# Antibody loops against a bacterial four-helix bundle

A tyrosine stands out on this face of the target, a bacterial four-helix bundle protein. It is the site's only aromatic residue, set among aliphatic and charged neighbors. The binder is an antibody Fv, numbered sequentially along each chain. Nothing here rests on measurement: every structure and every effect is a prediction.

Target: MAQKPTPKIKSFKDLQIWRKSVKVVEDIYVATRTFPKEELYGLTSQMRRSAVSVPSNISEGFARFHNKEYRQFLYMSLGSCAELSTQIIIASRLKYINNAKADILLYNIDEVSKMTMGLIKKLNTND

Starting Fv: VH: EVQLQQSGGELAKPGASVKMSCKSSGYSFTDPLIHWAKQAAGAGLEWIGYINLDDGDTAYNAAFKGKATLAADKSSSTAYMAAAALTSEDSAVYYCARLPGGPVSYWGQGTTLTVSS VL: DVLMTQAPLTLPVSLGDQASISCRSSQAYDPDNPFSVFEWYLQKPGQSPALLIYKVSNRASGVPDRFSGSGSGTDFTLKISRVEAEDLGVYYCFQFYDDTITFGGGTKLEIK

Co-folded model of the target and the binder:
Amino acid sequence: MAQKPTPKIKSFKDLQIWRKSVKVVEDIYVATRTFPKEELYGLTSQMRRSAVSVPSNISEGFARFHNKEYRQFLYMSLGSCAELSTQIIIASRLKYINNAKADILLYNIDEVSKMTMGLIKKLNTND
Amino acid sequence: EVQLQQSGGELAKPGASVKMSCKSSGYSFTDPLIHWAKQAAGAGLEWIGYINLDDGDTAYNAAFKGKATLAADKSSSTAYMAAAALTSEDSAVYYCARLPGGPVSYWGQGTTLTVSS
Amino acid sequence: DVLMTQAPLTLPVSLGDQASISCRSSQAYDPDNPFSVFEWYLQKPGQSPALLIYKVSNRASGVPDRFSGSGSGTDFTLKISRVEAEDLGVYYCFQFYDDTITFGGGTKLEIK
Repeated sequence: MAQKPTPKIKSFKDLQIWRKSVKVVEDIYVATRTFPKEELYGLTSQMRRSAVSVPSNISEGFARFHNKEYRQFLYMSLGSCAELSTQIIIASRLKYINNAKADILLYNIDEVSKMTMGLIKKLNTND
Repeated sequence: EVQLQQSGGELAKPGASVKMSCKSSGYSFTDPLIHWAKQAAGAGLEWIGYINLDDGDTAYNAAFKGKATLAADKSSSTAYMAAAALTSEDSAVYYCARLPGGPVSYWGQGTTLTVSS
Repeated sequence: DVLMTQAPLTLPVSLGDQASISCRSSQAYDPDNPFSVFEWYLQKPGQSPALLIYKVSNRASGVPDRFSGSGSGTDFTLKISRVEAEDLGVYYCFQFYDDTITFGGGTKLEIK
């Protein structure tokens, strides 16, 4: 069964979910620079790690031959989106970022999540 | 798709109060803010403030503090804007919106408030 | 408080003309800061405002390529290469800064 047809997309770098999630990583690094220094190895480190995991799992899944494996990595990427969203909400409640700034970040993560779920639904699971 | 449905137009007398609503539909579990803006006839848009539908936290344009009060009902995904001690200067179209700072924005259809004797 | 000044207030054009609208802000835009937001909105007659341009120069979905935004720092420009009847309405610049939103005063694009 030909699971990865010859597509318009030739690299994970051509995926919109990858491109948007890398932007999310950059935005999280900018946002967390203003966090208290006591968070450097706490919430700052955790948020940066969760953010980086999103595009990392997308690219690893893309490299897998079988769609079942690809879907598994995309689900892990969704898990990282949920973890990061939770961490942003915590940061907002701790007043490290205000509501409007949190809204900007959460919207962009939600966009990545929705697009990733859309891709998961399109993948054939009978491989 | 996010949709914002606002309550119908209002006719009020000077000195009265009004409360208008904005019901959000279409799921977005990470976008809790509803913004409000005023547009008087022939005038531009003025930002009033926002409310977080999840926890009721607000921010206001200083010009509208004491004039506008924002409230939320999380169970119905509805935001409210109230105004009291109405004058003819409060006559306007009032919009609610979701404004996440990127490729889209979502606006309600507007609620027209007319304050006249 | 952010102050945003648009010019001109009214811009009469003939269909097919090029149009240019300026906006000056007291708050500089930083393209590397996700919390620095500058946008253009169009409000067509009888309609709600609609996003036209975000991040100074990016067209929102469905916006024709005859619209272009440019600028840096405190000075911004919206250009329409060939005005069509559907472009008529009021254009607003928009800025988010420090938990608040400011709109420019608006520029009405109308037929001569």

Initially, heavy P100, P103 and V104 gather around that tyrosine, target Y107. Heavy L33 and Y50 cover target N99 and A100, while light P34 and F35 lie against a patch spanning two helices. Each variant is compared with the template, the best design so far.

## CDR-H3 and CDR-L1

Heavy L99D is predicted to bind far worse. The leucine only grazes target D103, and the variant has no reliable docking pose. A carboxylate here may repel D103 or unsettle the base of CDR-H3.

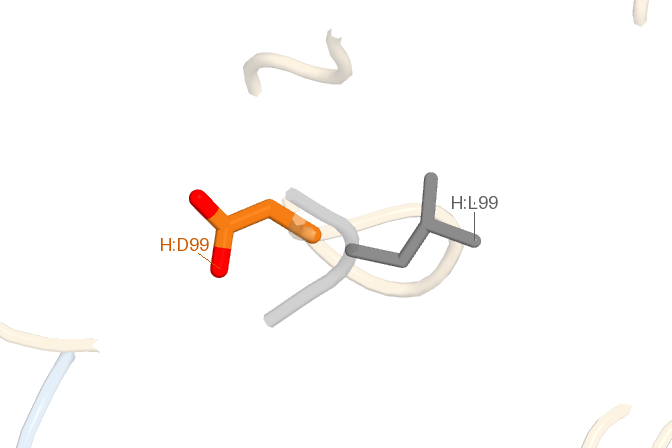
Heavy L99D, with the old side chain gray and the new one orange; target residues, blue in these close-ups, are too distant to appear. The close-ups each come from a single predicted structure, whose polar contacts are dashed; only those that persist from model to model count as bonds in the text.

Light V37F is predicted to impair binding severely. The valine makes marginal contact with target I104, and with phenylalanine the model cannot place the Fv confidently. There is probably too little room for a ring.

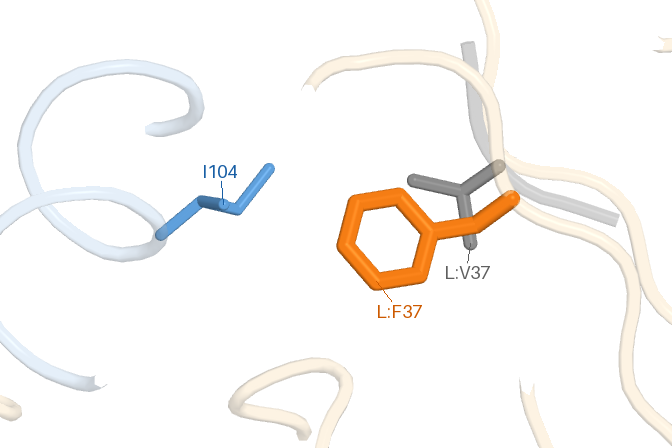
Light V37F beside target I104.

Light F35R is predicted to destabilize the complex greatly. The phenylalanine rests on target A31, K101 and L105, whereas the arginine variant finds no dependable pose. A positive charge seems a poor match for a greasy patch bordered by lysine.

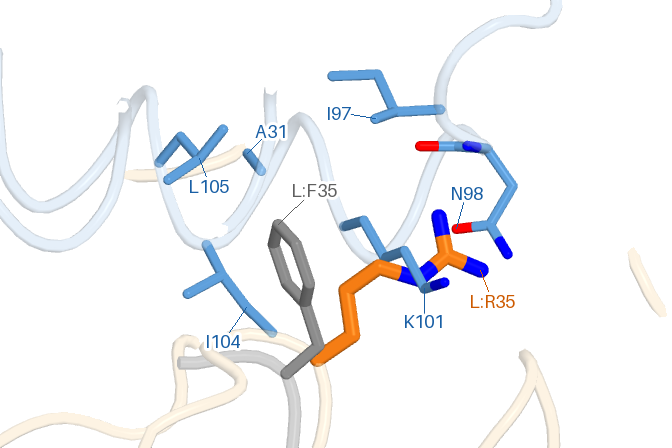
Light F35R overlaid on the template's pose, with target A31, K101, I104 and L105.

Light P34V leaves predicted binding about the same. Proline touches target D27 and V30, and valine keeps only D27. Another small nonpolar residue apparently serves, so the template stays.

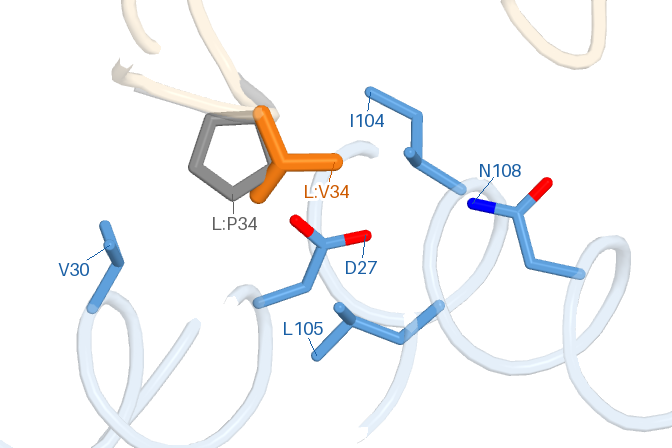
Light P34V near target D27 and V30.

Light D32V/F35M is far inferior by the score. The aspartate only brushes target V30, while the phenylalanine contacts A31, K101 and L105, and the variant's placement is uncertain. Trading a rigid ring for flexible methionine is a plausible cause, but the two substitutions cannot be separated.

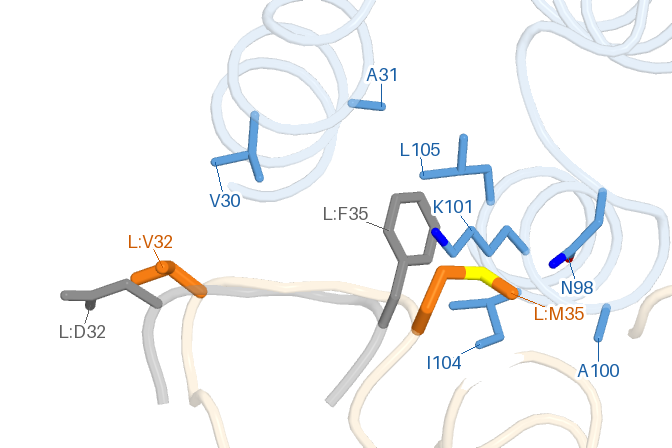
Light D32V/F35M overlaid on the template's pose, with target V30, A31, K101 and L105.

## Loops facing the two helices

For heavy L33I/Y106T, the predicted effect is plainly negative. Isoleucine keeps the leucine's contacts with target N99 and D103 but loses A100, and heavy V104 leaves target Y107. Neither residue at heavy 106 touches the target consistently. Altered branching at heavy 33 or lost support for CDR-H3 could be responsible.

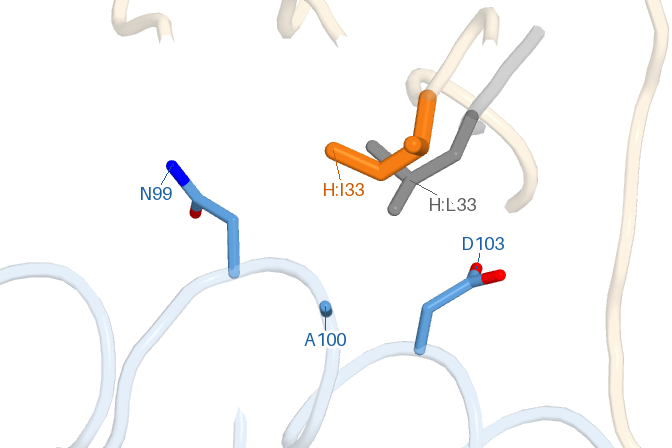
Heavy L33I with target N99, A100 and D103.

Light P34N is predicted to bind much worse. Proline's fit against target D27 and V30 gives way to an unresolved binding mode. Since valine is tolerated, the trouble probably lies in asparagine's polarity or backbone preferences more than in losing the ring.

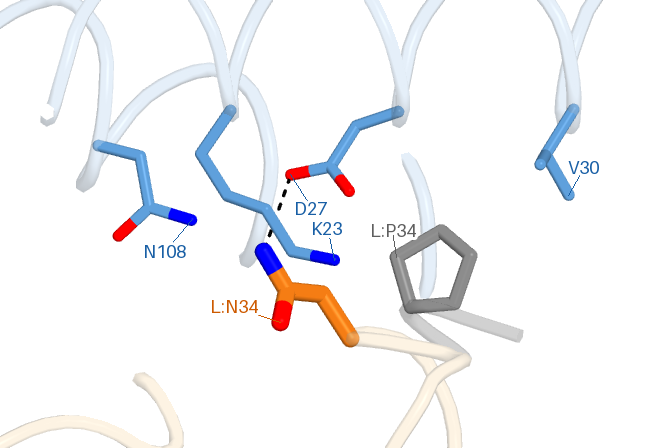
Light P34N near target K23, D27 and V30.

Heavy Y106L with light D99Y is predicted to impair binding heavily. In the template, heavy Y106 has no lasting target contact and light D99 lies against target N98. The variant has no trustworthy pose. Crowding near N98 and disturbance within the Fv are both possible.

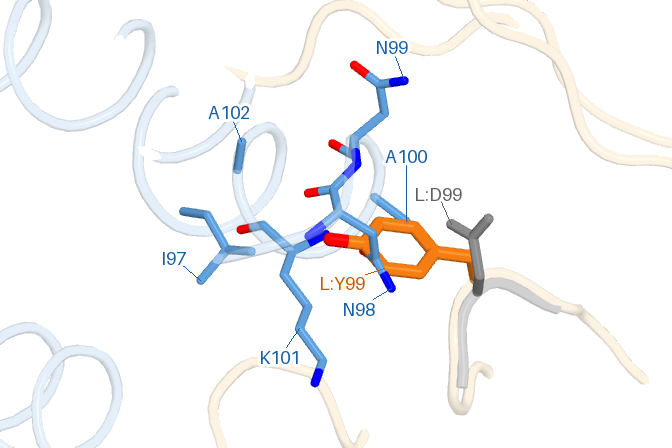
Light D99Y overlaid on the template's pose, near target N98, N99 and K101.

Heavy P103I with light P34R has a large negative predicted effect. One proline sits on target Y107 and the other on D27 and V30, and without them the docking becomes unreliable. Both loops may lose their shape, though either substitution alone might explain the result.

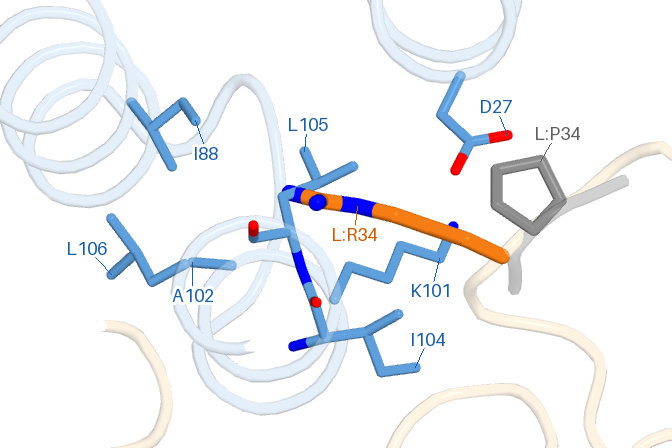
Light P34R overlaid on the template's pose, with target D27, I104 and L105.

Heavy D31E is essentially level by the score. The longer side chain gains contact with target D103 and Y107, but still holds a negative charge near D103. Extra packing may be offset by continued repulsion, and the starting design remains the template.

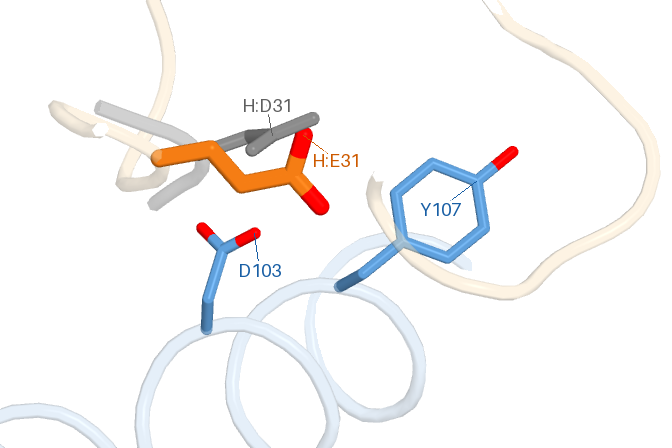
Heavy D31E with target D103 and Y107.

## The CDR3 loops and their neighbors

Heavy V104K is predicted to bind better and becomes the template. Valine touches target Y107, whereas lysine has no persistent partner. Heavy P100 also loses Y107, and light D99 loses target N98. These contacts do not explain the gain, though a positive charge in the vicinity of target D103 may help.

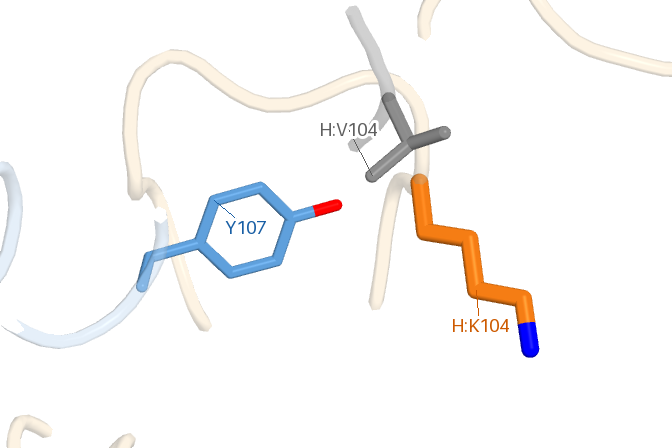
Heavy V104K beside target Y107.

Light T100P is predicted to stabilize the complex and is carried forward too. Neither threonine nor proline holds a target contact. Elsewhere, heavy K104 forms a salt bridge with target D103, light P34 reaches L105, and light F96 reaches K101. Proline may stiffen CDR-L3 in a shape that seats the other residues better.

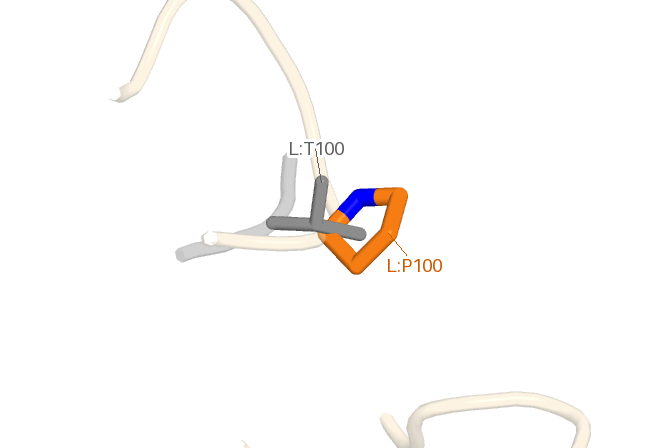
Light T100P, with no target residue near enough to draw.

Heavy Y50Q is predicted to destabilize the complex severely. The tyrosine lies against target N99, and the glutamine variant cannot be docked with confidence. Glutamine can hydrogen-bond, but lacks the broad, rigid face that this position seems to need.

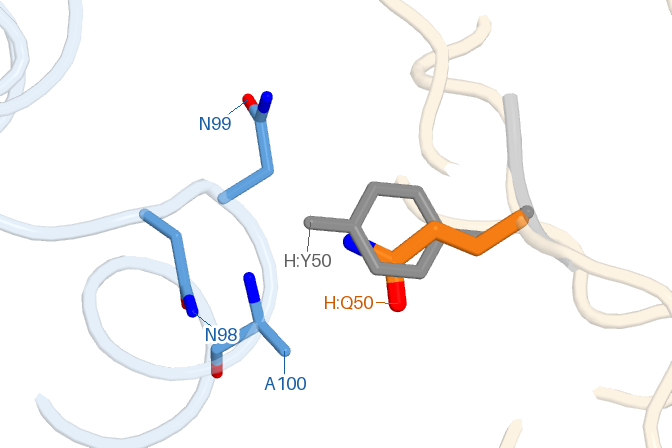
Heavy Y50Q overlaid on the template's pose, with target N98, N99 and A100.

Heavy G101T has a roughly neutral predicted effect. Neither residue engages the target steadily. Heavy Y50 gains a hydrogen bond to the backbone of target N99 and light F35 reaches I104, but heavy K104 loses both its D103 salt bridge and a contact with Y107. The changes may cancel, and the template keeps glycine.

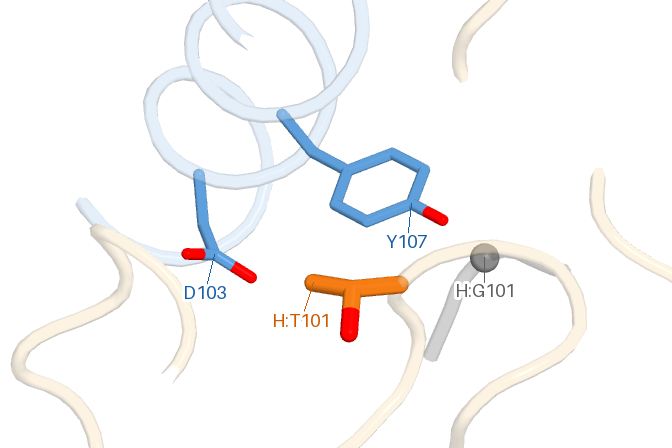
Heavy G101T near target D103 and Y107.

Heavy P100L with light N33Y is predicted to improve binding, and both are kept. Where proline only skims target I104, leucine nestles against A100 and I104. Tyrosine likewise turns asparagine's glancing contact with target V30 into real packing. Heavy Y50 gains a hydrogen bond to the backbone of target A100, heavy D55 pairs with R93, and light F35 reaches I104. Meanwhile heavy K104 loses its salt bridge, and light P34 loses target L105. Fuller coverage of nonpolar surface is the likely benefit, though neither substitution can be credited alone.

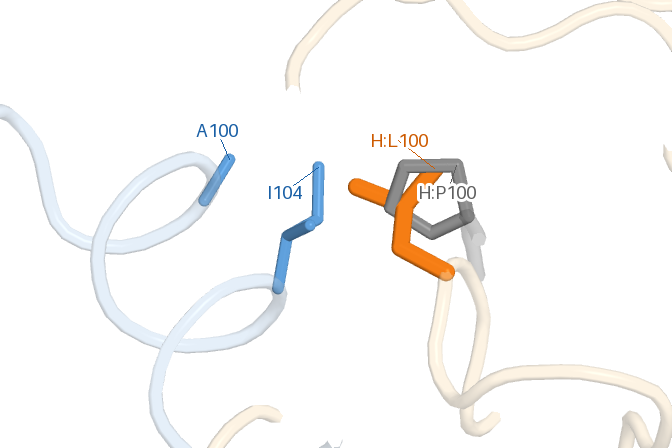
Heavy P100L with target A100 and I104.

## The assembled interface

The best design combines heavy P100L/V104K with light N33Y/T100P. It is predicted to bind far better than the starting Fv, and its interface is modelled with confidence.

Final Fv: VH: EVQLQQSGGELAKPGASVKMSCKSSGYSFTDPLIHWAKQAAGAGLEWIGYINLDDGDTAYNAAFKGKATLAADKSSSTAYMAAAALTSEDSAVYYCARLLGGPKSYWGQGTTLTVSS VL: DVLMTQAPLTLPVSLGDQASISCRSSQAYDPDYPFSVFEWYLQKPGQSPALLIYKVSNRASGVPDRFSGSGSGTDFTLKISRVEAEDLGVYYCFQFYDDPITFGGGTKLEIK

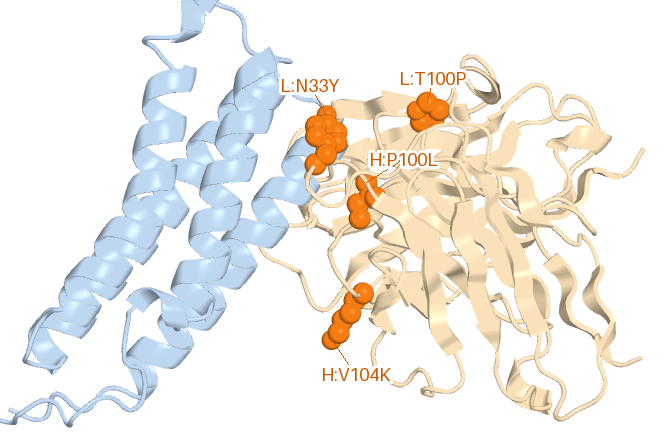
The final complex, with the target pale blue, the binder pale orange and the side chains that differ from the start as orange spheres.

## What this target wants

The predictions favor nonpolar coverage of target V30, A31, A100, I104 and L105. Light F35 and F96 supply aromatic rings, heavy L100 adds an aliphatic side chain over A100 and I104, and light Y33 covers V30. Light 34 suits a small nonpolar residue such as proline or valine. Target Y107 keeps heavy P103 as its partner, while heavy V104 proves dispensable.

Around that patch, the models favor complementary polar groups. Heavy Y50 provides both a ring and hydrogen bonds to the backbone of target N99 and A100, while heavy N52 and D57 also hydrogen-bond to N99. Heavy D55, heavy D57 and light D98 pair with target R93, K95 and K101 respectively, although no variant tests those pairs. Lysine at heavy 104 and proline at light 100 are favored even without a lasting contact of their own.

The predictions argue against an acid at heavy 99, a bulky ring at light 37, asparagine at light 34, arginine at light 35 and glutamine at heavy 50. Positions that hardly touch the target deserve care too, since they may shape the loops that do.